Redesigning a nanobody against a carrier domain-containing protein

The target, a Pseudomonadota carrier domain-containing protein or one domain of it: MRKVIESVFLEVFKREADGDPLPDITETMILLDSGLDSLGFAILVVELEGRLGFDPFSLSEEAFYPQTFGEFIEFYEKNKP

The starting nanobody: EVQLLESGGGEVQPGGSLRLSCAASGFTDDIDMMSWYRQAPGKQREWVSTILGDVLTNYAESVKGRFTISRDNAKNTLYLQMSSLRAEDTAVYYCAKYVITRDSDGVLVIKLYWGQGTLVTVKP

Folding the sequences together gives this model.
Amino acid sequence: MRKVIESVFLEVFKREADGDPLPDITETMILLDSGLDSLGFAILVVELEGRLGFDPFSLSEEAFYPQTFGEFIEFYEKNKP
Amino acid sequence: EVQLLESGGGEVQPGGSLRLSCAASGFTDDIDMMSWYRQAPGKQREWVSTILGDVLTNYAESVKGRFTISRDNAKNTLYLQMSSLRAEDTAVYYCAKYVITRDSDGVLVIKLYWGQGTLVTVKP
Repeated sequence: MRKVIESVFLEVFKREADGDPLPDITETMILLDSGLDSLGFAILVVELEGRLGFDPFSLSEEAFYPQTFGEFIEFYEKNKP
Repeated sequence: EVQLLESGGGEVQPGGSLRLSCAASGFTDDIDMMSWYRQAPGKQREWVSTILGDVLTNYAESVKGRFTISRDNAKNTLYLQMSSLRAEDTAVYYCAKYVITRDSDGVLVIKLYWGQGTLVTVKP
């Protein structure tokens, strides 16, 4: 699952942050510093729904507050069907 | 107060069509991201389709080519046009709204809001 999420993130980043160098994806990378805005993250979630066939937000009753890329991935891994 | 209200469910024969509606109110966020989900008896809720403004639509593989998601921004209403319905499409269908914002500290906040559901029954 991690490799799929990383791949989709890079695809969205290339499209939405055109011209910026690709980031080195690490677990500690701060999502706010990634170069994606709120719309970019919305696009990422929609692309992941199509790629993974599920959405972890549908399984959670609470707001999600990701600070890092690792936290984002863990949310998907913990809430997979 | 935020609200999502589904309608349009009912009984239909295999091969039939239905159009589901979801009226949304009270949302103030800038991201226009809404989805349809469904839950059959005894199964987990499953993703059906998502629309993100005029930018992107996406569908679960099981409904591609049969279902169309759309939105009327003037009426703030989400639609799901269902055609070529099958027995396996029988479920309670839920409208959902993603709210993606930043809090006062700039931290990304993601929350999903749900409607009450509308029942679709495809008779054998």

The target site combines a hydrophobic helix face (Leu39 to Val46), acidic residues (Glu47, Glu49, Asp55) and a stretch from Phe57 to Pro66. Below, target residues are marked as such and all others are the binder's. Numbering is sequential along each chain, with no antibody scheme. Every structure and outcome here comes from prediction, not measurement. Each round tests swaps on the working design, the best so far.

1. Do I31V and N58R reduce affinity? Result: No, predicted affinity stays level, so the start remains the working design. In CDR2, Arg58 forms a salt bridge with target Glu47 that asparagine lacks. In CDR1, the shorter Val31 loses target Leu39, possibly offsetting that gain.

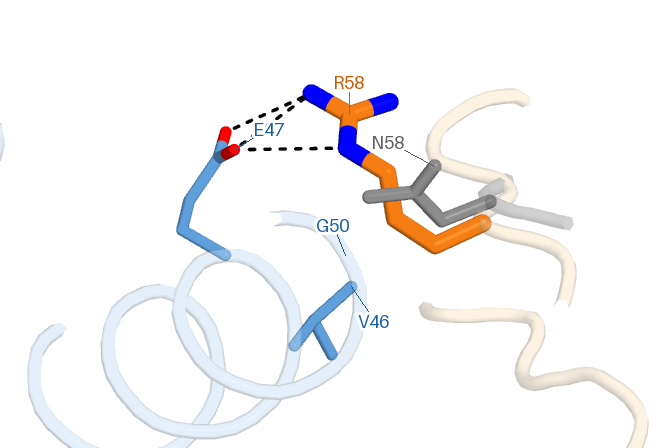
N58R beside target Val46, Glu47 and Gly50, with the old side chain gray, the new one orange and target residues blue. Each close-up shows one of several predicted models, with close polar atoms joined by dashes; the text goes by what most predictions agree on, which may be fewer bonds.

2. After S35G and N58R, does binding go down? Result: No, predicted binding goes up, and both swaps are kept. Arg58 again pairs with target Glu47. Gly35 gives up a marginal contact with target Glu49, which now hydrogen-bonds to framework Tyr37. Removing the serine may make room, though neither swap is tested alone.

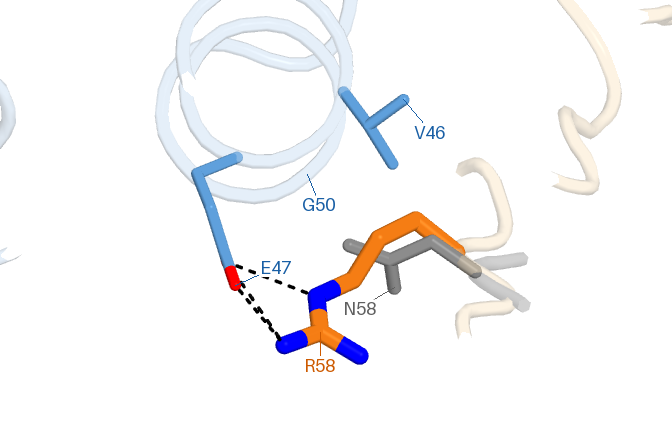
N58R with target Val46, Glu47 and Gly50.

3. True or false: the G106S, I110V variant binds less tightly than the working design. Result: False; modelled binding is roughly equal, and neither swap stays. In CDR3, Ser106 adds a hydrogen bond to target Gln67 without evident benefit. Val110 preserves isoleucine's contact with target Phe57 and backbone bond to target Phe64.

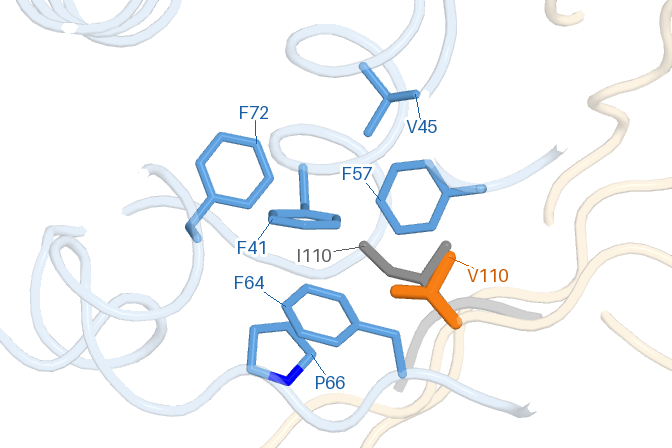
I110V among target Phe41, Phe57 and Phe64.

4. Do I31V, T57I and R102F reduce affinity? Result: No, they raise predicted affinity, and all carry forward. Where Arg102 meets only target Leu32, Phe102 lies against target Leu31, Leu32, Asp37 and Phe41, and its backbone hydrogen-bonds to target Ser38. A ring plausibly suits this largely hydrophobic patch. Contacts at 31 and 57 are unchanged, but those swaps may contribute.

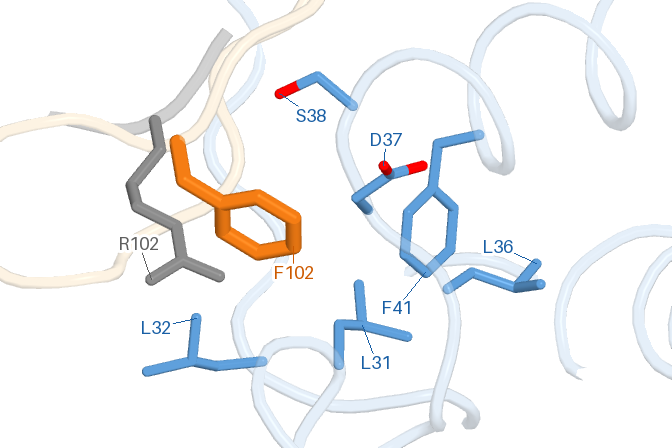
R102F near target Leu31, Leu32, Asp37 and Phe41.

5. After L52I, F102L and I110V, does binding go down? Result: Yes, predicted binding falls sharply, and the swaps are dropped. Ile52 loses target Leu39, while Leu102 no longer reaches target Leu31 or Asp37. Val110 keeps its partners, so thinner packing at the other two positions is the likelier cause.

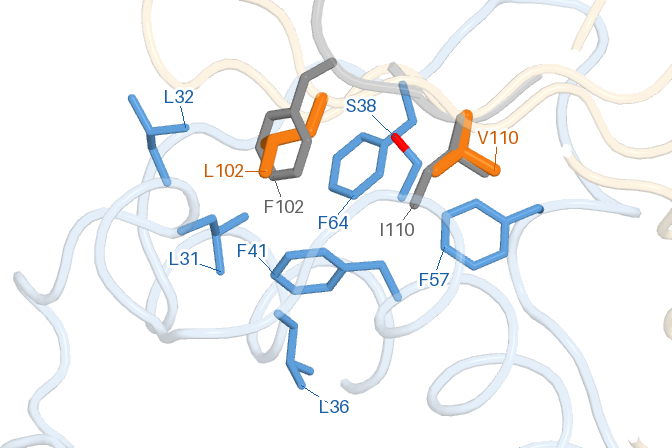
F102L and I110V with target Leu31, Leu32, Phe41 and Phe57.

6. True or false: the I110S, K111I variant binds less tightly. Result: True, it is predicted to bind far less tightly and is discarded. Small, polar Ser110 hydrogen-bonds to the backbone of target Phe57 but loses the backbone pairing with target Phe64. Ile111 loses lysine's contact with target Ala63. Together they probably loosen this stretch of CDR3.

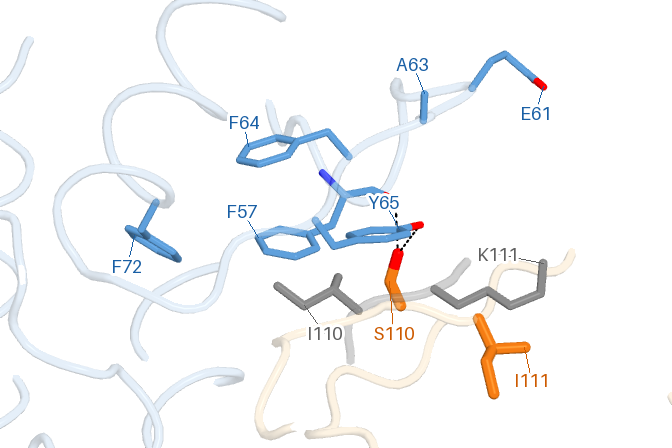
I110S and K111I beside target Phe57, Ala63 and Phe64.

7. Do T50H, V109F and I110Y reduce affinity? Result: Yes, computed affinity drops steeply, so the working design stands. The larger side chains keep their partners and add target Glu49, Ala63 and Val45, respectively. However, framework Trp47 loses its hydrogen bond to target Glu49 and contact with target Gly53, suggesting that bulk disturbs the neighbouring fit.

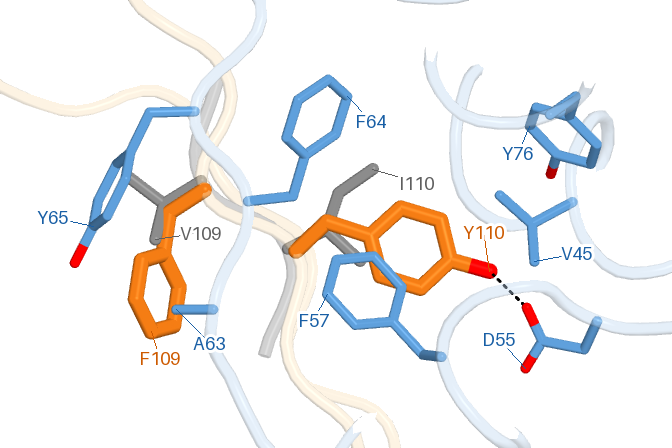
I110Y and V109F with target Val45, Phe57, Ala63 and Tyr65.

8. After F102I, L108F and V109I, does binding go down? Result: Yes, predicted binding is much weaker, and none is kept. Ile102 retains only target Leu32. Phe108 takes over much of the old ring's patch, apparently without compensating, and Ile100 loses target Phe41 and Val45. Ile109 still meets target Tyr65.

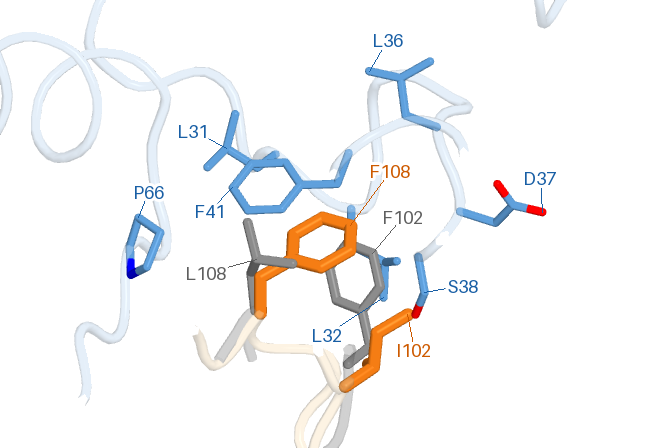
L108F and F102I near target Leu31, Leu32, Asp37 and Phe41.

9. True or false: the R58I, I100D, F102M variant binds less tightly. Result: True, modelled binding is far weaker, and the variant is set aside. Ile58 forfeits the salt bridge, and Met102 holds only target Leu32. Asp100 leaves target Phe41, Ala42 and Val45 for target Ser38, as might be expected of a charge facing a nonpolar surface.

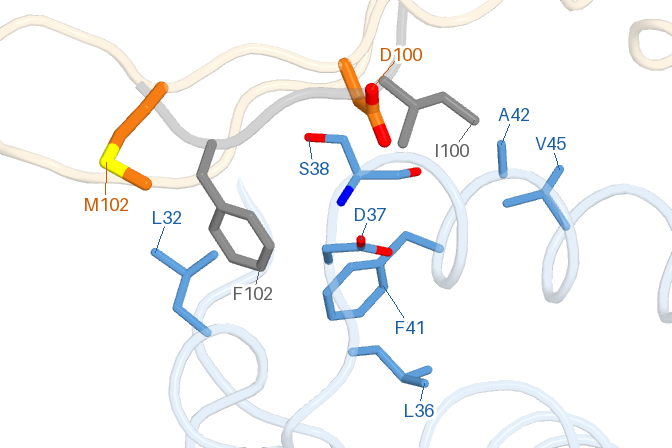
F102M and I100D with target Leu32, Ser38, Phe41 and Val45.

10. Do L56F and T101S reduce affinity? Result: No, predicted affinity is about the same, and the working design is unchanged. Phe56 keeps leucine's partners and adds target Arg15, but Leu52 loses target Val46, perhaps an even trade. Position 101 only grazes target Ser38 either way.

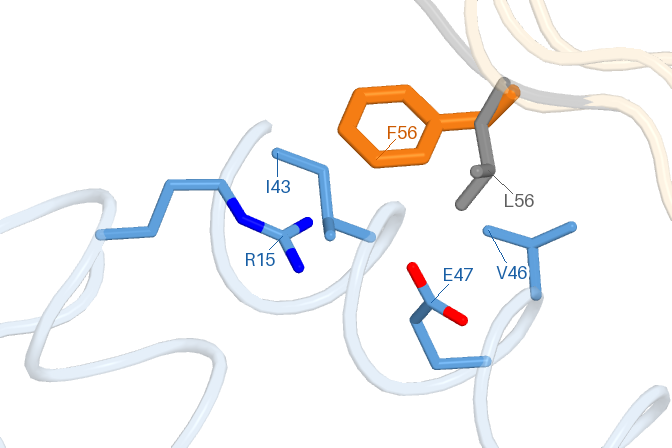
L56F beside target Arg15, Ile43, Val46 and Glu47.

11. After G106V and V109W, does binding go down? Result: Yes, predicted binding declines, and both swaps are dropped. Val106 settles against target Leu32, which glycine only skims, and Trp109 meets target Ala63 as well as target Tyr65. These added contacts do not explain the loss.

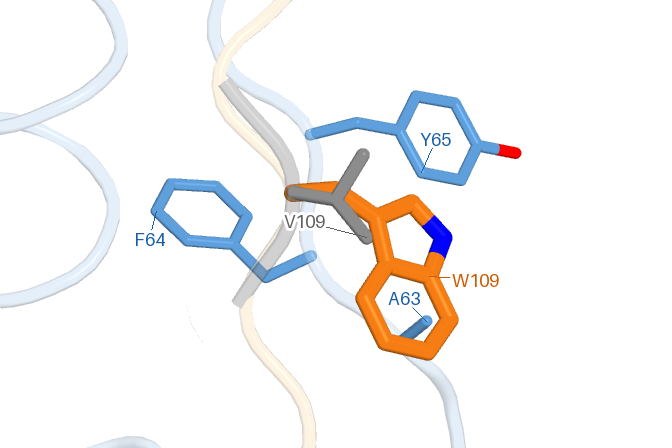
V109W with target Ala63, Phe64 and Tyr65.

12. True or false: the L52V, L56I, L108G variant binds less tightly. Result: True, computed binding is far weaker, so the leucines stay. Val52 loses target Leu39 and Ile43, and Ile56 loses target Glu47. Gly108 has no side chain to cover target Leu31, Phe41 and Pro66. Stripping packing from both CDR2 and CDR3 probably accounts for the fall.

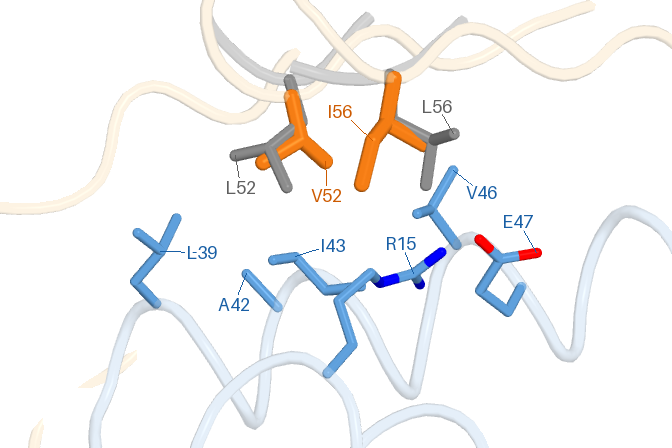
L52V and L56I near target Leu39, Ile43, Val46 and Glu47.

13. Do T50M and L56R reduce affinity? Result: Yes, they lower predicted affinity and are discarded. Met50 loses the hydrogen bond that threonine offers target Glu49. Arg56 gains a salt bridge with target Glu16 but leaves target Val46 and Glu47. The new charge pair seemingly cannot repay those losses.

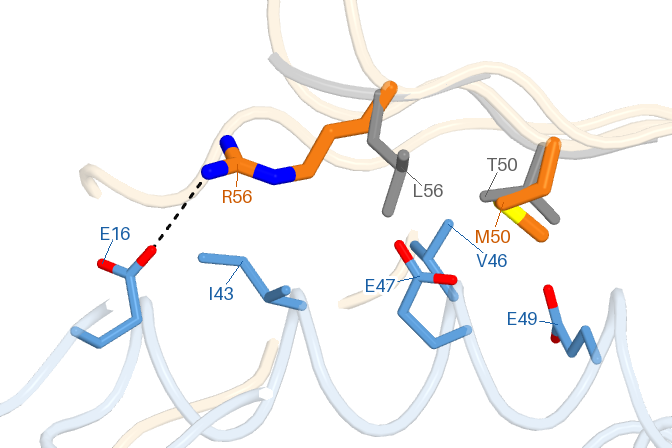
L56R and T50M with target Glu16, Val46, Glu47 and Glu49.

14. After L56Q and Y98F, does binding go down? Result: No, predicted binding stays level, and neither swap is adopted. Gln56 trades contact with target Ile43 for hydrogen bonds to target Arg15 and Glu47. Phe98, lacking tyrosine's hydroxyl, loses the bond to target Glu49. The effects may cancel, or both may be small.

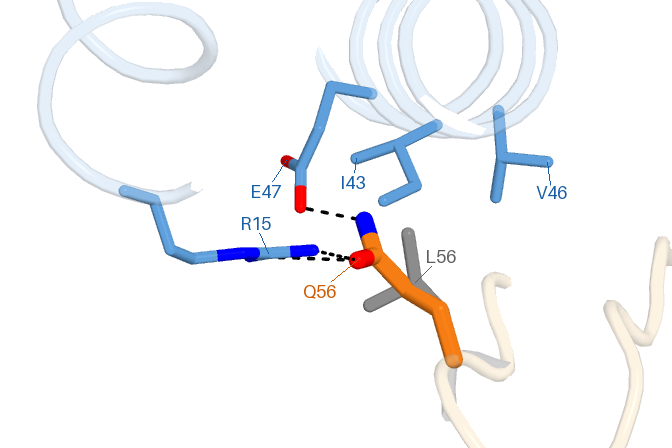
L56Q beside target Arg15, Ile43, Val46 and Glu47.

15. True or false: the V55I, I100Y, T101V variant binds less tightly. Result: True, it is predicted to bind much less tightly and is dropped. Ile55 gains target Leu39, and position 101 remains peripheral. Tyr100 keeps target Val45 but loses target Phe41 and Ala42, suggesting that its ring fits the helix less well than isoleucine.

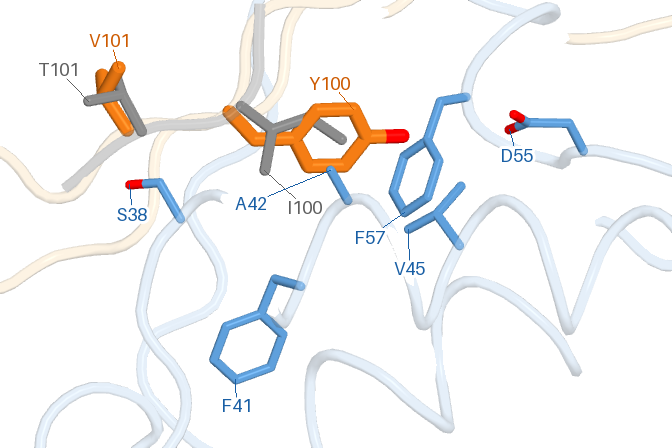
I100Y and T101V with target Ser38, Phe41, Ala42 and Val45.

16. Do Y98W and K111R reduce affinity? Result: No, they raise predicted affinity, and both join the working design. Trp98 exchanges tyrosine's hydrogen bond to target Glu49 for packing against target Val45, Asp55 and Phe57. Arg111, like lysine, touches target Ala63. The broader ring is a plausible explanation, though the swaps are not separated.

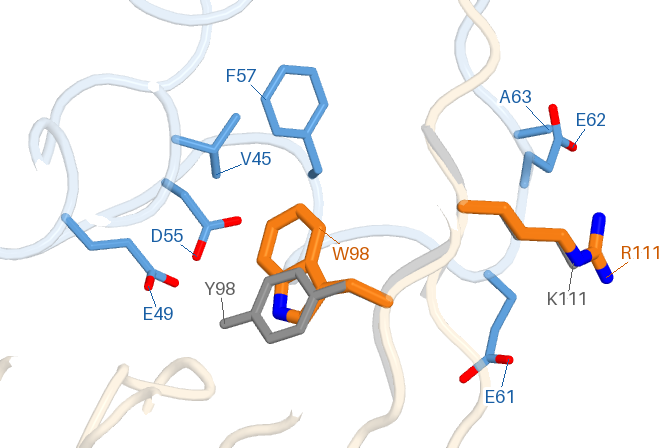
Y98W and K111R near target Val45, Asp55, Phe57 and Ala63.

17. After M33D, W98R and L112Y, does binding go down? Result: Yes, modelled binding weakens, and none is kept. Arg98 forms salt bridges with target Glu49 and Asp55, and Tyr112 adds hydrogen bonds to target Asp55 and Ser58. Yet tryptophan's packing disappears, and Asp33 largely loses methionine's hold on target Ala42, Val45 and Val46. The lost hydrophobic cover probably outweighs the polar gains.

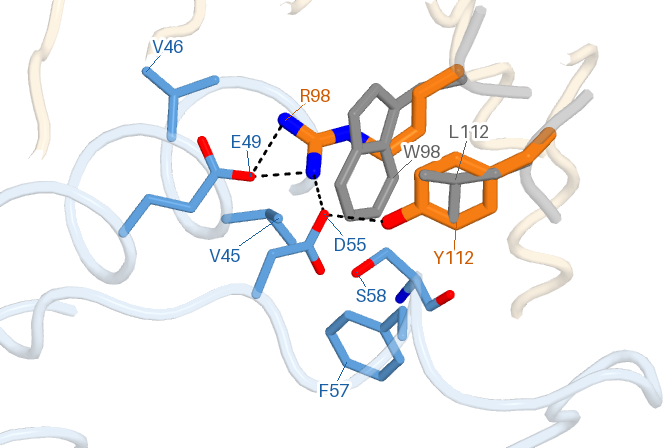
W98R and L112Y with target Glu49, Asp55, Phe57 and Ser58.

The best design comes from round 16 and is predicted to bind far better than the start. It carries I31V, S35G, T57I, N58R, Y98W, R102F and K111R.

Its sequence: EVQLLESGGGEVQPGGSLRLSCAASGFTDDVDMMGWYRQAPGKQREWVSTILGDVLIRYAESVKGRFTISRDNAKNTLYLQMSSLRAEDTAVYYCAKWVITFDSDGVLVIRLYWGQGTLVTVKP

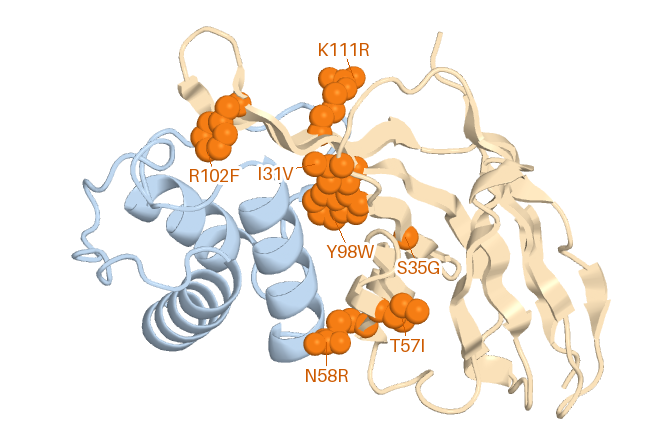
The final complex, with the target pale blue, the binder pale orange and side chains that differ from the start as orange spheres.

What does this target want? Because the swaps come in groups, each preference is an inference. The predictions favor well-fitted hydrophobic side chains in CDR3: Phe102 and Leu108 around target Leu31 and Phe41, Ile100 on the helix, and Trp98 over target Val45 and Phe57. Position 110 suits isoleucine or valine, its backbone paired with target Phe64. Met33 and Leu52 cover more of the helix.

Around that core, the predictions favor Tyr37, Trp47 and Thr50 hydrogen-bonding to target Glu49, with glycine at 35 and Arg58 paired with target Glu47. Position 56 appears to accept leucine, phenylalanine or glutamine.

They disfavor combinations that put aspartate at 33 or 100, replace the ring at 102, shrink 52 or 108, or add bulk at 50, 100, 109 or 110. New salt bridges do not appear to make up for lost hydrophobic packing.